Q: The target is a bacterial DUF4258 domain-containing protein: MRVLSDHQNRAIRLTDERLAHILDHSEMDGLEPQIEIVLQQPETVCQSNTDLQVQLYYRYYEQTAVGAKWLCVVVKHLADDAFIITAYLTDRIKQGVVLWPNP

The starting design is a 91-residue minibinder: PPPPPEEQEEQLDIVQTLWDILSDEIFEKAQRRRNPRLQRIKRRAQRIVREAQEAIRNGGSVSTVDDYIDAIYDLHMEVFIIDDELDDDDD

Modelled complex:
């Protein structure tokens, strides 16, 4: 297990099991270092409309194994814990309340 | 034994959140393209989410939830590949 930090210096856990599931997807090979970079330097952070404790950290990458994509790191923030649920590549930022940059 | 009610509700919230996040692109591309491959993926994704929610309510383990999450992720990535193929063919 490792503990990462986000752009607001909040501690975010990434378990070995979660990381193994993320990297089981071949397009995520080589993107493991980018997971923390997305947390620390997101271009946008959005709140999930379905679970208000979930925040979506986005950073755009011009060259991935599947083309130019957003890397989204999905984090659940609880009162005294925060952890990565998953990370994945997507064509767009999910619609929702923007938390960062401050509107 | 089934997880405590509080933990079970957290697992359901996680599945719903991942469904909401990952399925939007599946639905958008399936609607825009009107392609049989994408429609089949959309139906499969809907079934996976229903099955995941049922499994959790029946006391499914974290490992079971992870298997459903991986399946939705795989469909989400397959949609990207199909959509890119259709763009190339349209040119």
């Amino acid at each position: 297990m490792r503990v990462l930090s986000d752009h607001q210096n909040r501690a975010i856990r990434l378990t070995d099991e979660r990381l193994a599931h993320i990297l089981d997807h071949s397009e995520m090979d080589g993107l493991e270092p980018q997971i923390e970079i997305v947390l620390q330097q997101p271009e946008t952070v959005c709140q999930s409309n379905t679970d208000l404790q979930v925040q979506l950290y986005y950073r755009y990458y011009e060259q991935t194994a599947v083309g130019a994509k957003w890397l989204c790191v999905v984090v659940k923030h609880l009162a005294d814990d925060a952890f990565i649920i998953t990370a994945y590549l997507t064509d767009r930022i999910k619609q929702g309340v923007v938390l960062w940059p401050n509107p | 034994p089934p997880p405590p009610p509080e933990e079970q509700e957290e697992q359901l919230d996680i599945v719903q959140t991942l469904w909401d996040i990952l399925s939007d692109e599946i639905f958008e591309k399936a609607q825009r393209r009107r392609n049989p491959r994408l429609q089949r993926i959309k139906r499969r994704a809907q079934r996976i989410v229903r099955e995941a929610q049922e499994a959790i309510r029946n006391g499914g383990s974290v490992s079971t939830v992870d298997d459903y999450i991986d399946a939705i992720y795989d469909l989400h990535m397959e949609v990207f590949i199909i959509d890119d193929e259709l763009d190339d063919d349209d040119d």

What is the site like?

A: On the target, it spans strands bearing Val54, Leu56, Lys76 and Tyr88, a helical region around Arg18 and His21, and loops carrying His25, Asp51, Asp91 and Lys94. The starting binder has no reliable pose there. All structures and binding effects described here are computed, not measured.

Q: Round 1 is His76Thr, in binder helix 3. Is it a stronger binder than the incumbent, the best design so far?

A: No, it is predicted to be equivalent. Neither version docks reliably, so there are no contacts to compare. The starting design stays.

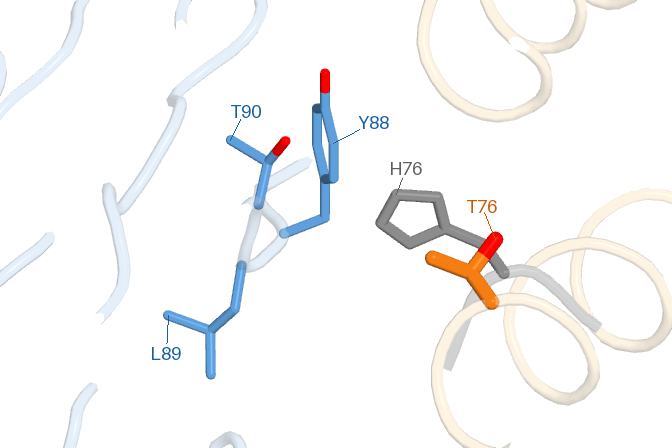
His76Thr with target Tyr88, Leu89 and Thr90, showing the old side chain in gray, the new in orange and target residues in blue. Throughout, dashed lines are the polar contacts of just the one model drawn; some don't hold up in repeat predictions, and the text doesn't count them.

Q: Round 2 is Glu28Asp, in helix 1. Does it retain less affinity?

A: No, predicted affinity is about the same, and the edit is dropped. The shorter acid finds no lasting partner on the target.

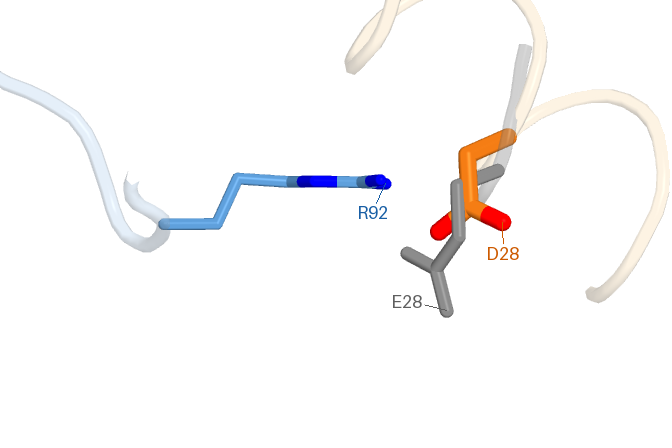
Glu28Asp with target Arg92.

Q: How would you classify round 3, Thr17Lys in helix 1?

A: Affinity-reducing, by prediction. A small side chain becomes long and positive, but both poses are uncertain, so contacts cannot explain the loss.

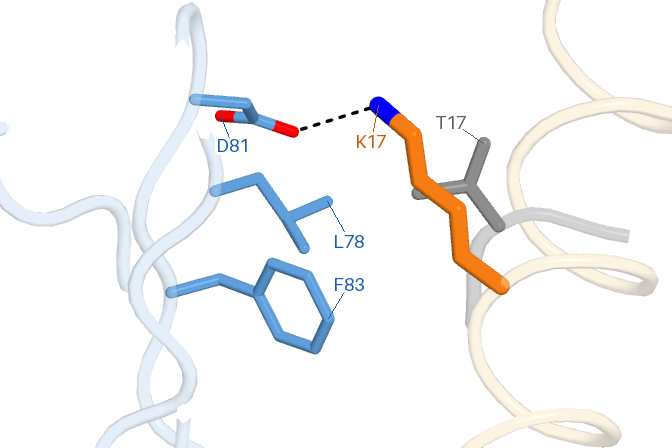
Thr17Lys with target Leu78, Asp81 and Phe83, the old binder overlaid on the new pose.

Q: Does Thr17Met, in round 4, make a stronger binder?

A: No, it is modelled as weaker. Methionine is long but uncharged, so length may be the shared problem, though there is still no dependable pose.

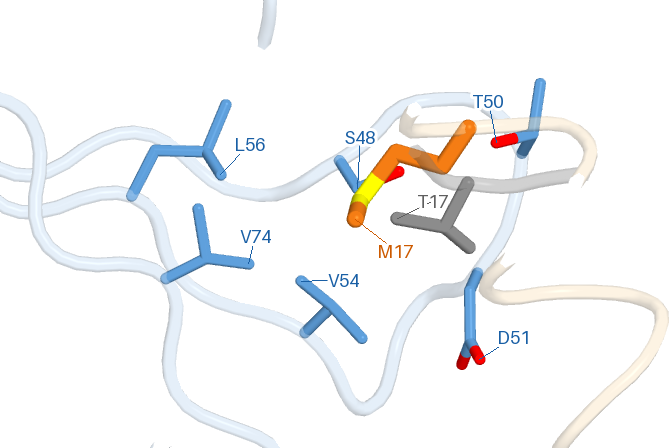
Thr17Met with target Thr50, Asp51, Val54 and Leu56.

Q: Round 5 is Asp13Ser, in helix 1. Does it retain less affinity?

A: No, it is predicted to hold more, and becomes the incumbent. A defined pose emerges, with binder Ser13 hydrogen-bonding to target Asp51. Aspartate would probably repel that carboxylate, whereas a small hydroxyl can donate a hydrogen bond to it.

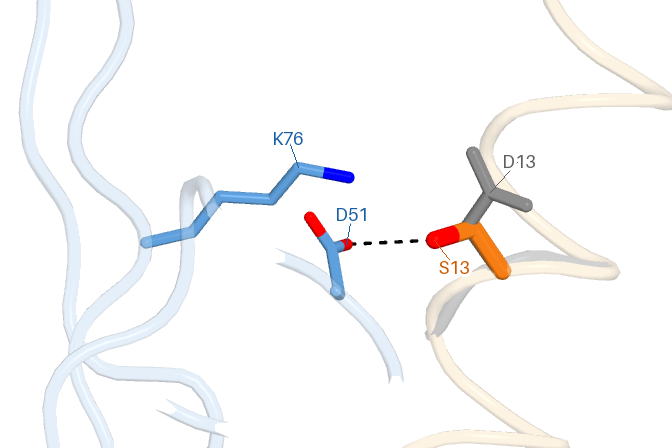
Asp13Ser with target Asp51 and Lys76.

Q: Is round 6, Glu25Asn in helix 1, enhancing, reducing or neutral?

A: Neutral, as computed, so the incumbent stands. Binder Glu25 hydrogen-bonds to target Thr90 and the Asp91 backbone, but sits near Asp91's negative charge. Asparagine only grazes target Asp91 and Arg92, so lost bonds may cancel the relief from repulsion.

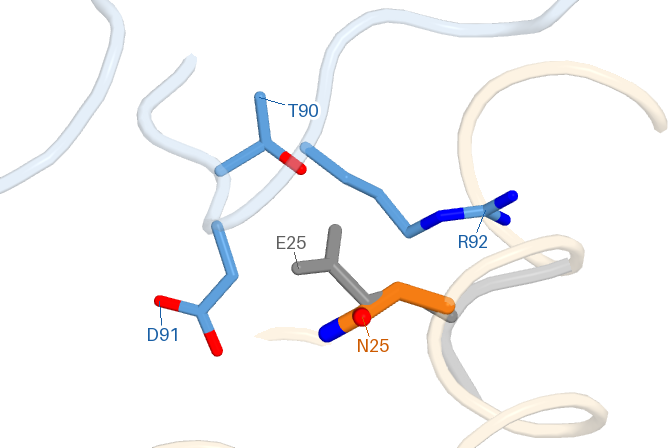
Glu25Asn with target Thr90, Asp91 and Arg92.

Q: Round 7 is Thr17Val. Is this a stronger binder?

A: Yes, it is predicted to be stronger, and joins Ser13 in the incumbent. Both side chains rest against target Asp51 and Val54. Valine keeps threonine's compact, branched shape but replaces the hydroxyl with a methyl, which probably suits the nonpolar Val54 better.

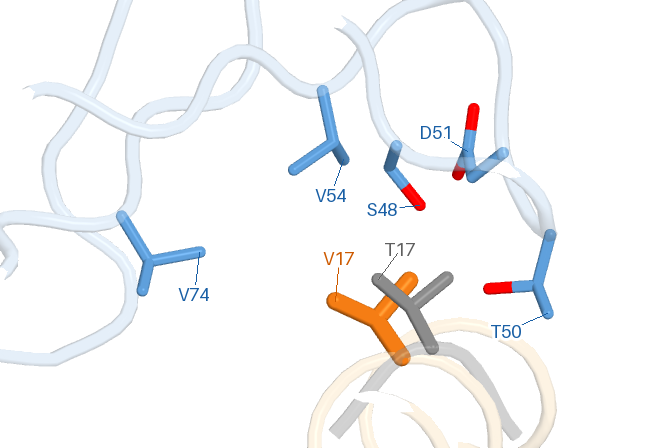
Thr17Val with target Thr50, Asp51, Val54 and Val74.

Q: Does Gln46Arg, in helix 2, retain less affinity in round 8?

A: No, computed affinity is about the same, and the edit is not kept. Neither residue steadily touches the target. Binder Asp24 and Glu25 lose packing against target Lys94 and Thr90, respectively, at no evident cost.

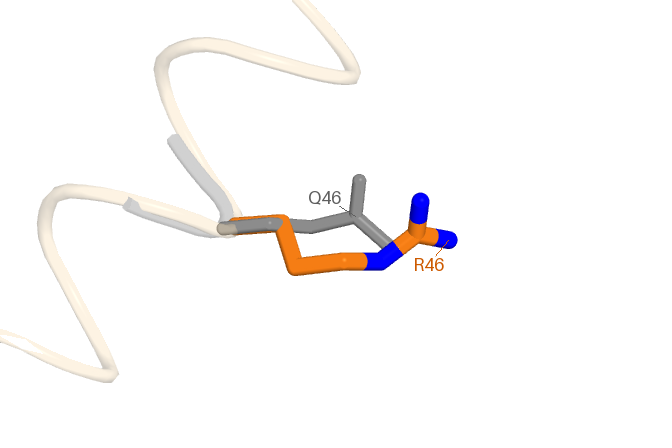
Gln46Arg, with no target residue near enough to draw.

Q: Round 9 applies Glu25Asn to the Val17 incumbent. How is it classified?

A: Affinity-enhancing in the prediction, and it is carried forward. Binder Asn25 gives up glutamate's hydrogen bonds, escapes the repulsion from target Asp91 and lies against target Arg92. Elsewhere, binder Asp70 gains a hydrogen bond to target His25 and no longer sits close to target Asp24, while binder His76 meets target Thr90. Only Val17 distinguishes this from round 6, suggesting that an edit's value depends on how the rest of the helix sits.

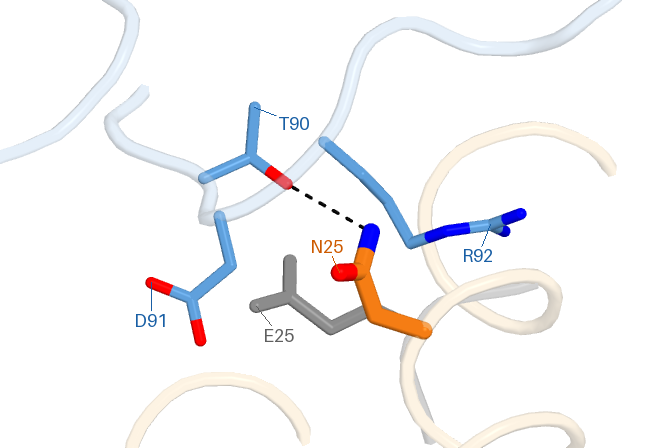
Glu25Asn with target Thr90, Asp91 and Arg92.

Q: Round 10 is Ser13Tyr. Does it bind more strongly?

A: No, predicted binding is far weaker. Serine's hydrogen bond to target Asp51 is lost, and tyrosine merely brushes that residue. Binder Asp20, Ile21 and Glu28 also lose packing. The bulky ring probably carries its hydroxyl too far out to substitute.

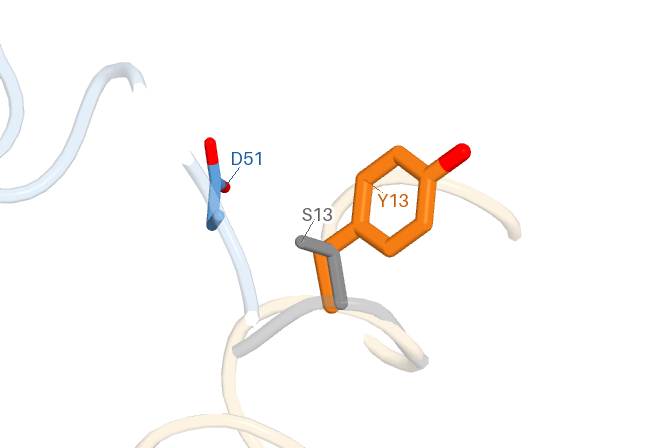
Ser13Tyr with target Asp51.

Q: Round 11 is Lys29Leu, in helix 1. Does it retain less affinity?

A: Yes, far less is predicted. Leucine cannot replace lysine's salt bridge to target Asp91 and makes no stable contact. The pose shifts: binder Ser13 trades target Asp51 for Lys76, and binder Ile21 and Leu22 leave target Leu56 and Tyr88. New polar contacts apparently fail to compensate, so the original charge pair may hold the helix in register.

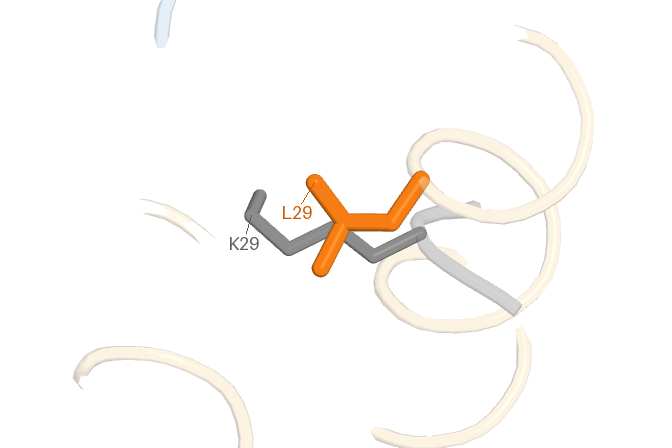
Lys29Leu, the old binder overlaid on the new pose, with no target residue near enough to draw.

Q: How would you classify His76Met, in round 12?

A: Neutral, as modelled, so histidine stays. Its ring lies against target Tyr88 and Thr90, while methionine only skims Tyr88 and Leu89. Binder helix 1 both gains and loses contacts, which may even out.

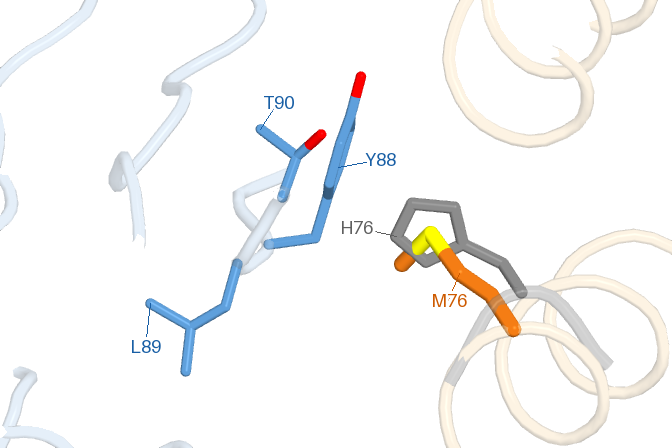
His76Met with target Tyr88, Leu89 and Thr90.

Q: Round 13 is Asp70Gln, in helix 3. Is it a stronger binder?

A: No, it is predicted to be far weaker. Aspartate hydrogen-bonds to target His21 and His25, while glutamine keeps only His25. New hydrogen bonds from binder Asp20 and Asp74 do not rescue it. A short carboxylate seems better suited to bridging the histidines.

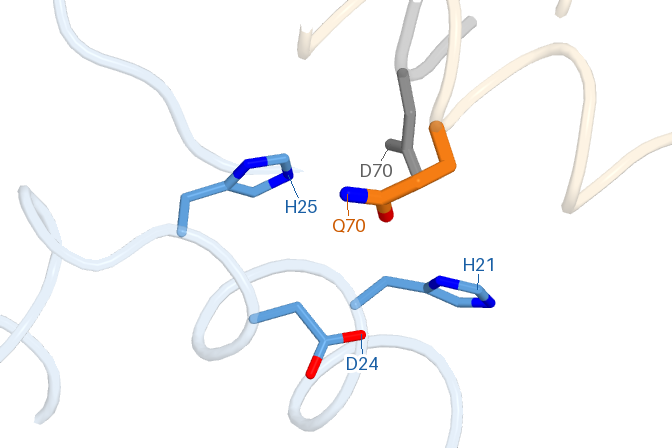
Asp70Gln with target His21, Asp24 and His25.

Q: Does Asp20Asn, in helix 1, retain less affinity in round 14?

A: Yes, far less, by prediction. Binder Asp20 rests on target Thr50 and forms a salt bridge with target Lys94. With asparagine, no reliable pose remains. The side chains are similar in size, which points to charge as the important feature.

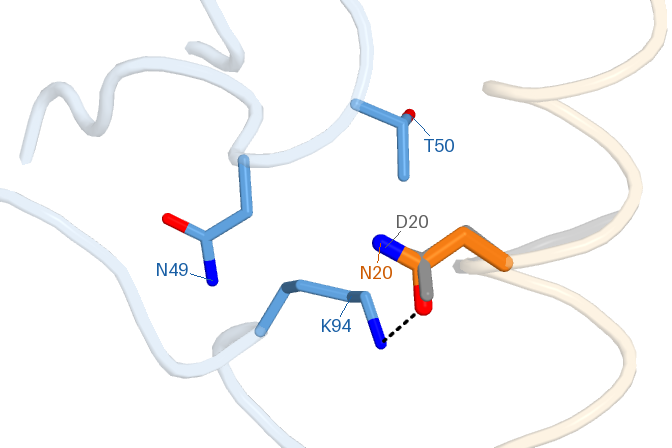
Asp20Asn with target Asn49, Thr50 and Lys94.

Q: Is round 15, Asp66Asn in helix 3, enhancing, reducing or neutral?

A: Strongly affinity-reducing, as computed. Aspartate forms a salt bridge with target Arg18, despite lying near target Glu17. Asparagine hydrogen-bonds to both and still touches target His21, but binder Asp70 loses its bond to target His25. The salt bridge appears to be worth more than the repulsion costs.

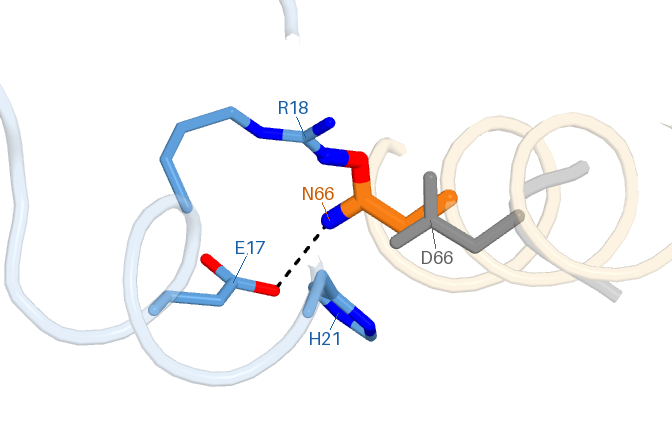
Asp66Asn with target Glu17, Arg18 and His21.

Q: Round 16 is Asp70Thr. Does it bind more strongly than the incumbent?

A: No, modelled binding is far weaker. Threonine hardly reaches target His21 and His25, losing aspartate's hydrogen bonds, and binder Asp24 loses its salt bridge to target Lys94. Together with glutamine's result, this suggests that polarity alone is not enough here.

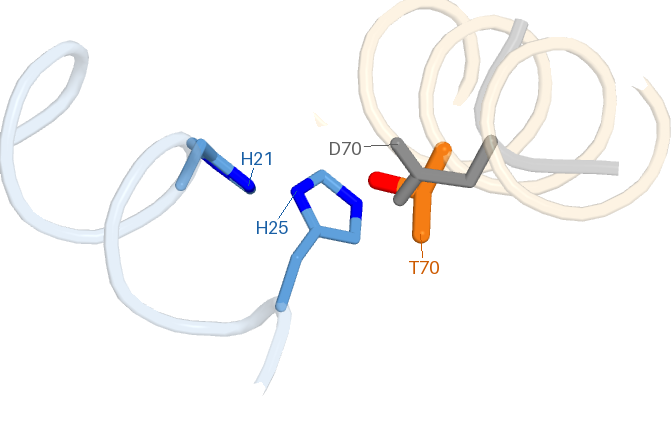
Asp70Thr with target His21 and His25.

Q: Round 17 is Val17Glu. Does it retain less affinity?

A: Yes, it is expected to retain far less. Valine nestles against target Val54, whereas the glutamate variant has no trustworthy pose. A long acid probably suits neither that nonpolar contact nor nearby target Asp51.

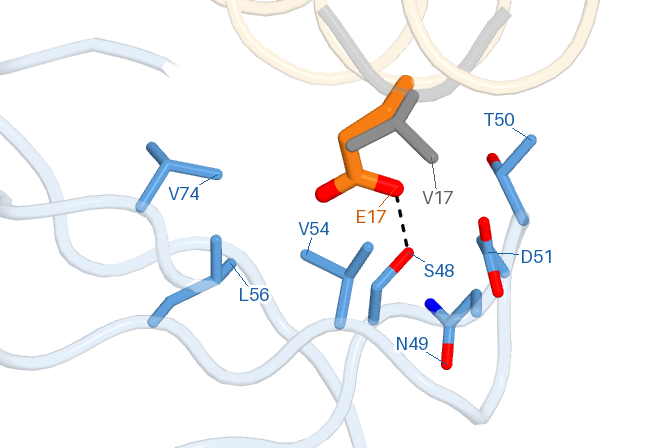
Val17Glu with target Thr50, Asp51, Val54 and Leu56.

Q: How would you classify round 18, Glu10Ala in helix 1?

A: Sharply affinity-reducing in the prediction. Glutamate's salt bridge to target Lys76 disappears, and alanine finds no steady partner. Binder Ile21 and His76 also lose packing against target Lys94 and Thr90, so the bridge may help seat the wider interface.

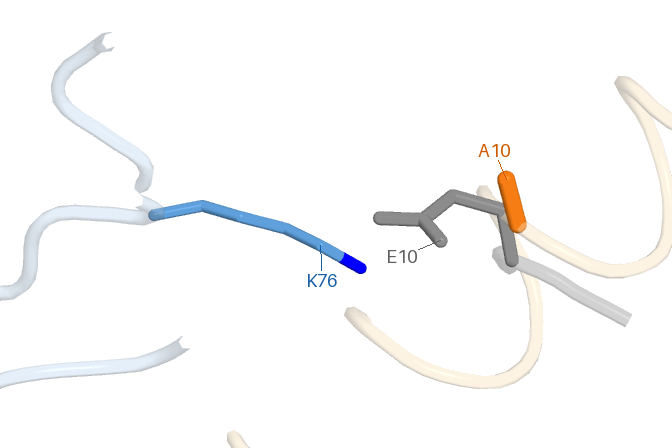
Glu10Ala with target Lys76.

Q: Round 19 is Tyr73Arg, in helix 3. Is it a stronger binder?

A: Yes, it is predicted to be far stronger, and becomes the incumbent. Tyrosine lies against target His25, Glu27 and Tyr88, hydrogen-bonding to Glu27. Arginine fits against target Ile22, His25 and Tyr88, and hydrogen-bonds to Thr86 and the backbones of His21, Ile22 and Ala87. Its flexible stem and donor-rich tip probably let it link the target's helix and strand.

Elsewhere, binder Asn25 gains a hydrogen bond to target Asp91, and binder Ile69 and Asp70 gain packing against target Thr86 and His21. Binder Asp24 loses a salt bridge to target Arg92, but binder Asp83 no longer sits near the like charge of target Asp91.

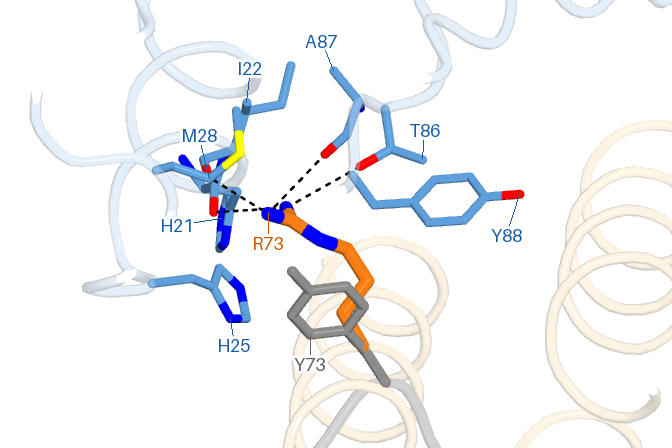
Tyr73Arg with target His21, Ile22, His25, Thr86, Ala87 and Tyr88.

Q: Which design is best overall?

A: The one carrying Asp13Ser, Thr17Val, Glu25Asn and Tyr73Arg. It has a confidently modelled interface and is predicted to bind far better than the start.

Its sequence is: PPPPPEEQEEQLSIVQVLWDILSDNIFEKAQRRRNPRLQRIKRRAQRIVREAQEAIRNGGSVSTVDDYIDAIRDLHMEVFIIDDELDDDDD

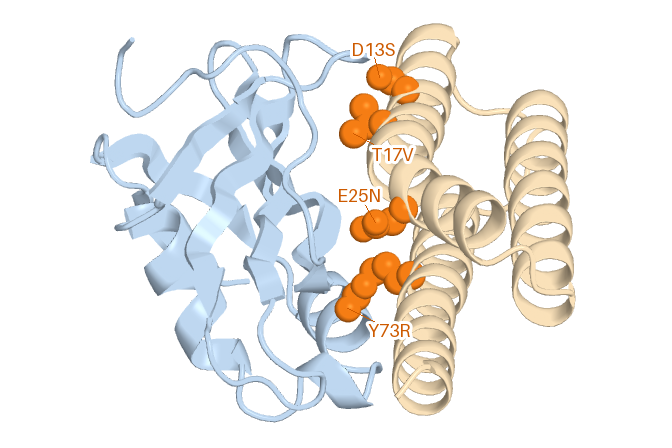
The final complex, with the target pale blue, the binder pale orange and side chains that differ from the start as orange spheres.

Q: What does this target want from a binder?

A: The predictions favor an interface carried by binder helices 1 and 3. On helix 1, they favor complementary charges: binder Glu10, Asp20 and Lys29 pair with target Lys76, Lys94 and Asp91, respectively. Position 13 suits a small hydrogen-bond donor facing target Asp51, and position 17 a compact nonpolar side chain against target Val54. With Val17 in place, neutral asparagine is preferred to glutamate at position 25. Binder Ile14, Leu18, Ile21 and Leu22 add nonpolar packing, though no round tests them.

On helix 3, the predictions favor aspartate at position 66 for target Arg18, aspartate at 70 for target His21 and His25, and arginine at 73 to reach the target's backbone. The edits tried at binder positions 28, 46 and 76 make little difference.

They argue against long or charged side chains at position 17, an acid or a large ring at 13, and removing the charge at 10, 20, 29, 66 or 70. Even the near match of asparagine for aspartate, at 20 or 66, is predicted to cost much of the affinity.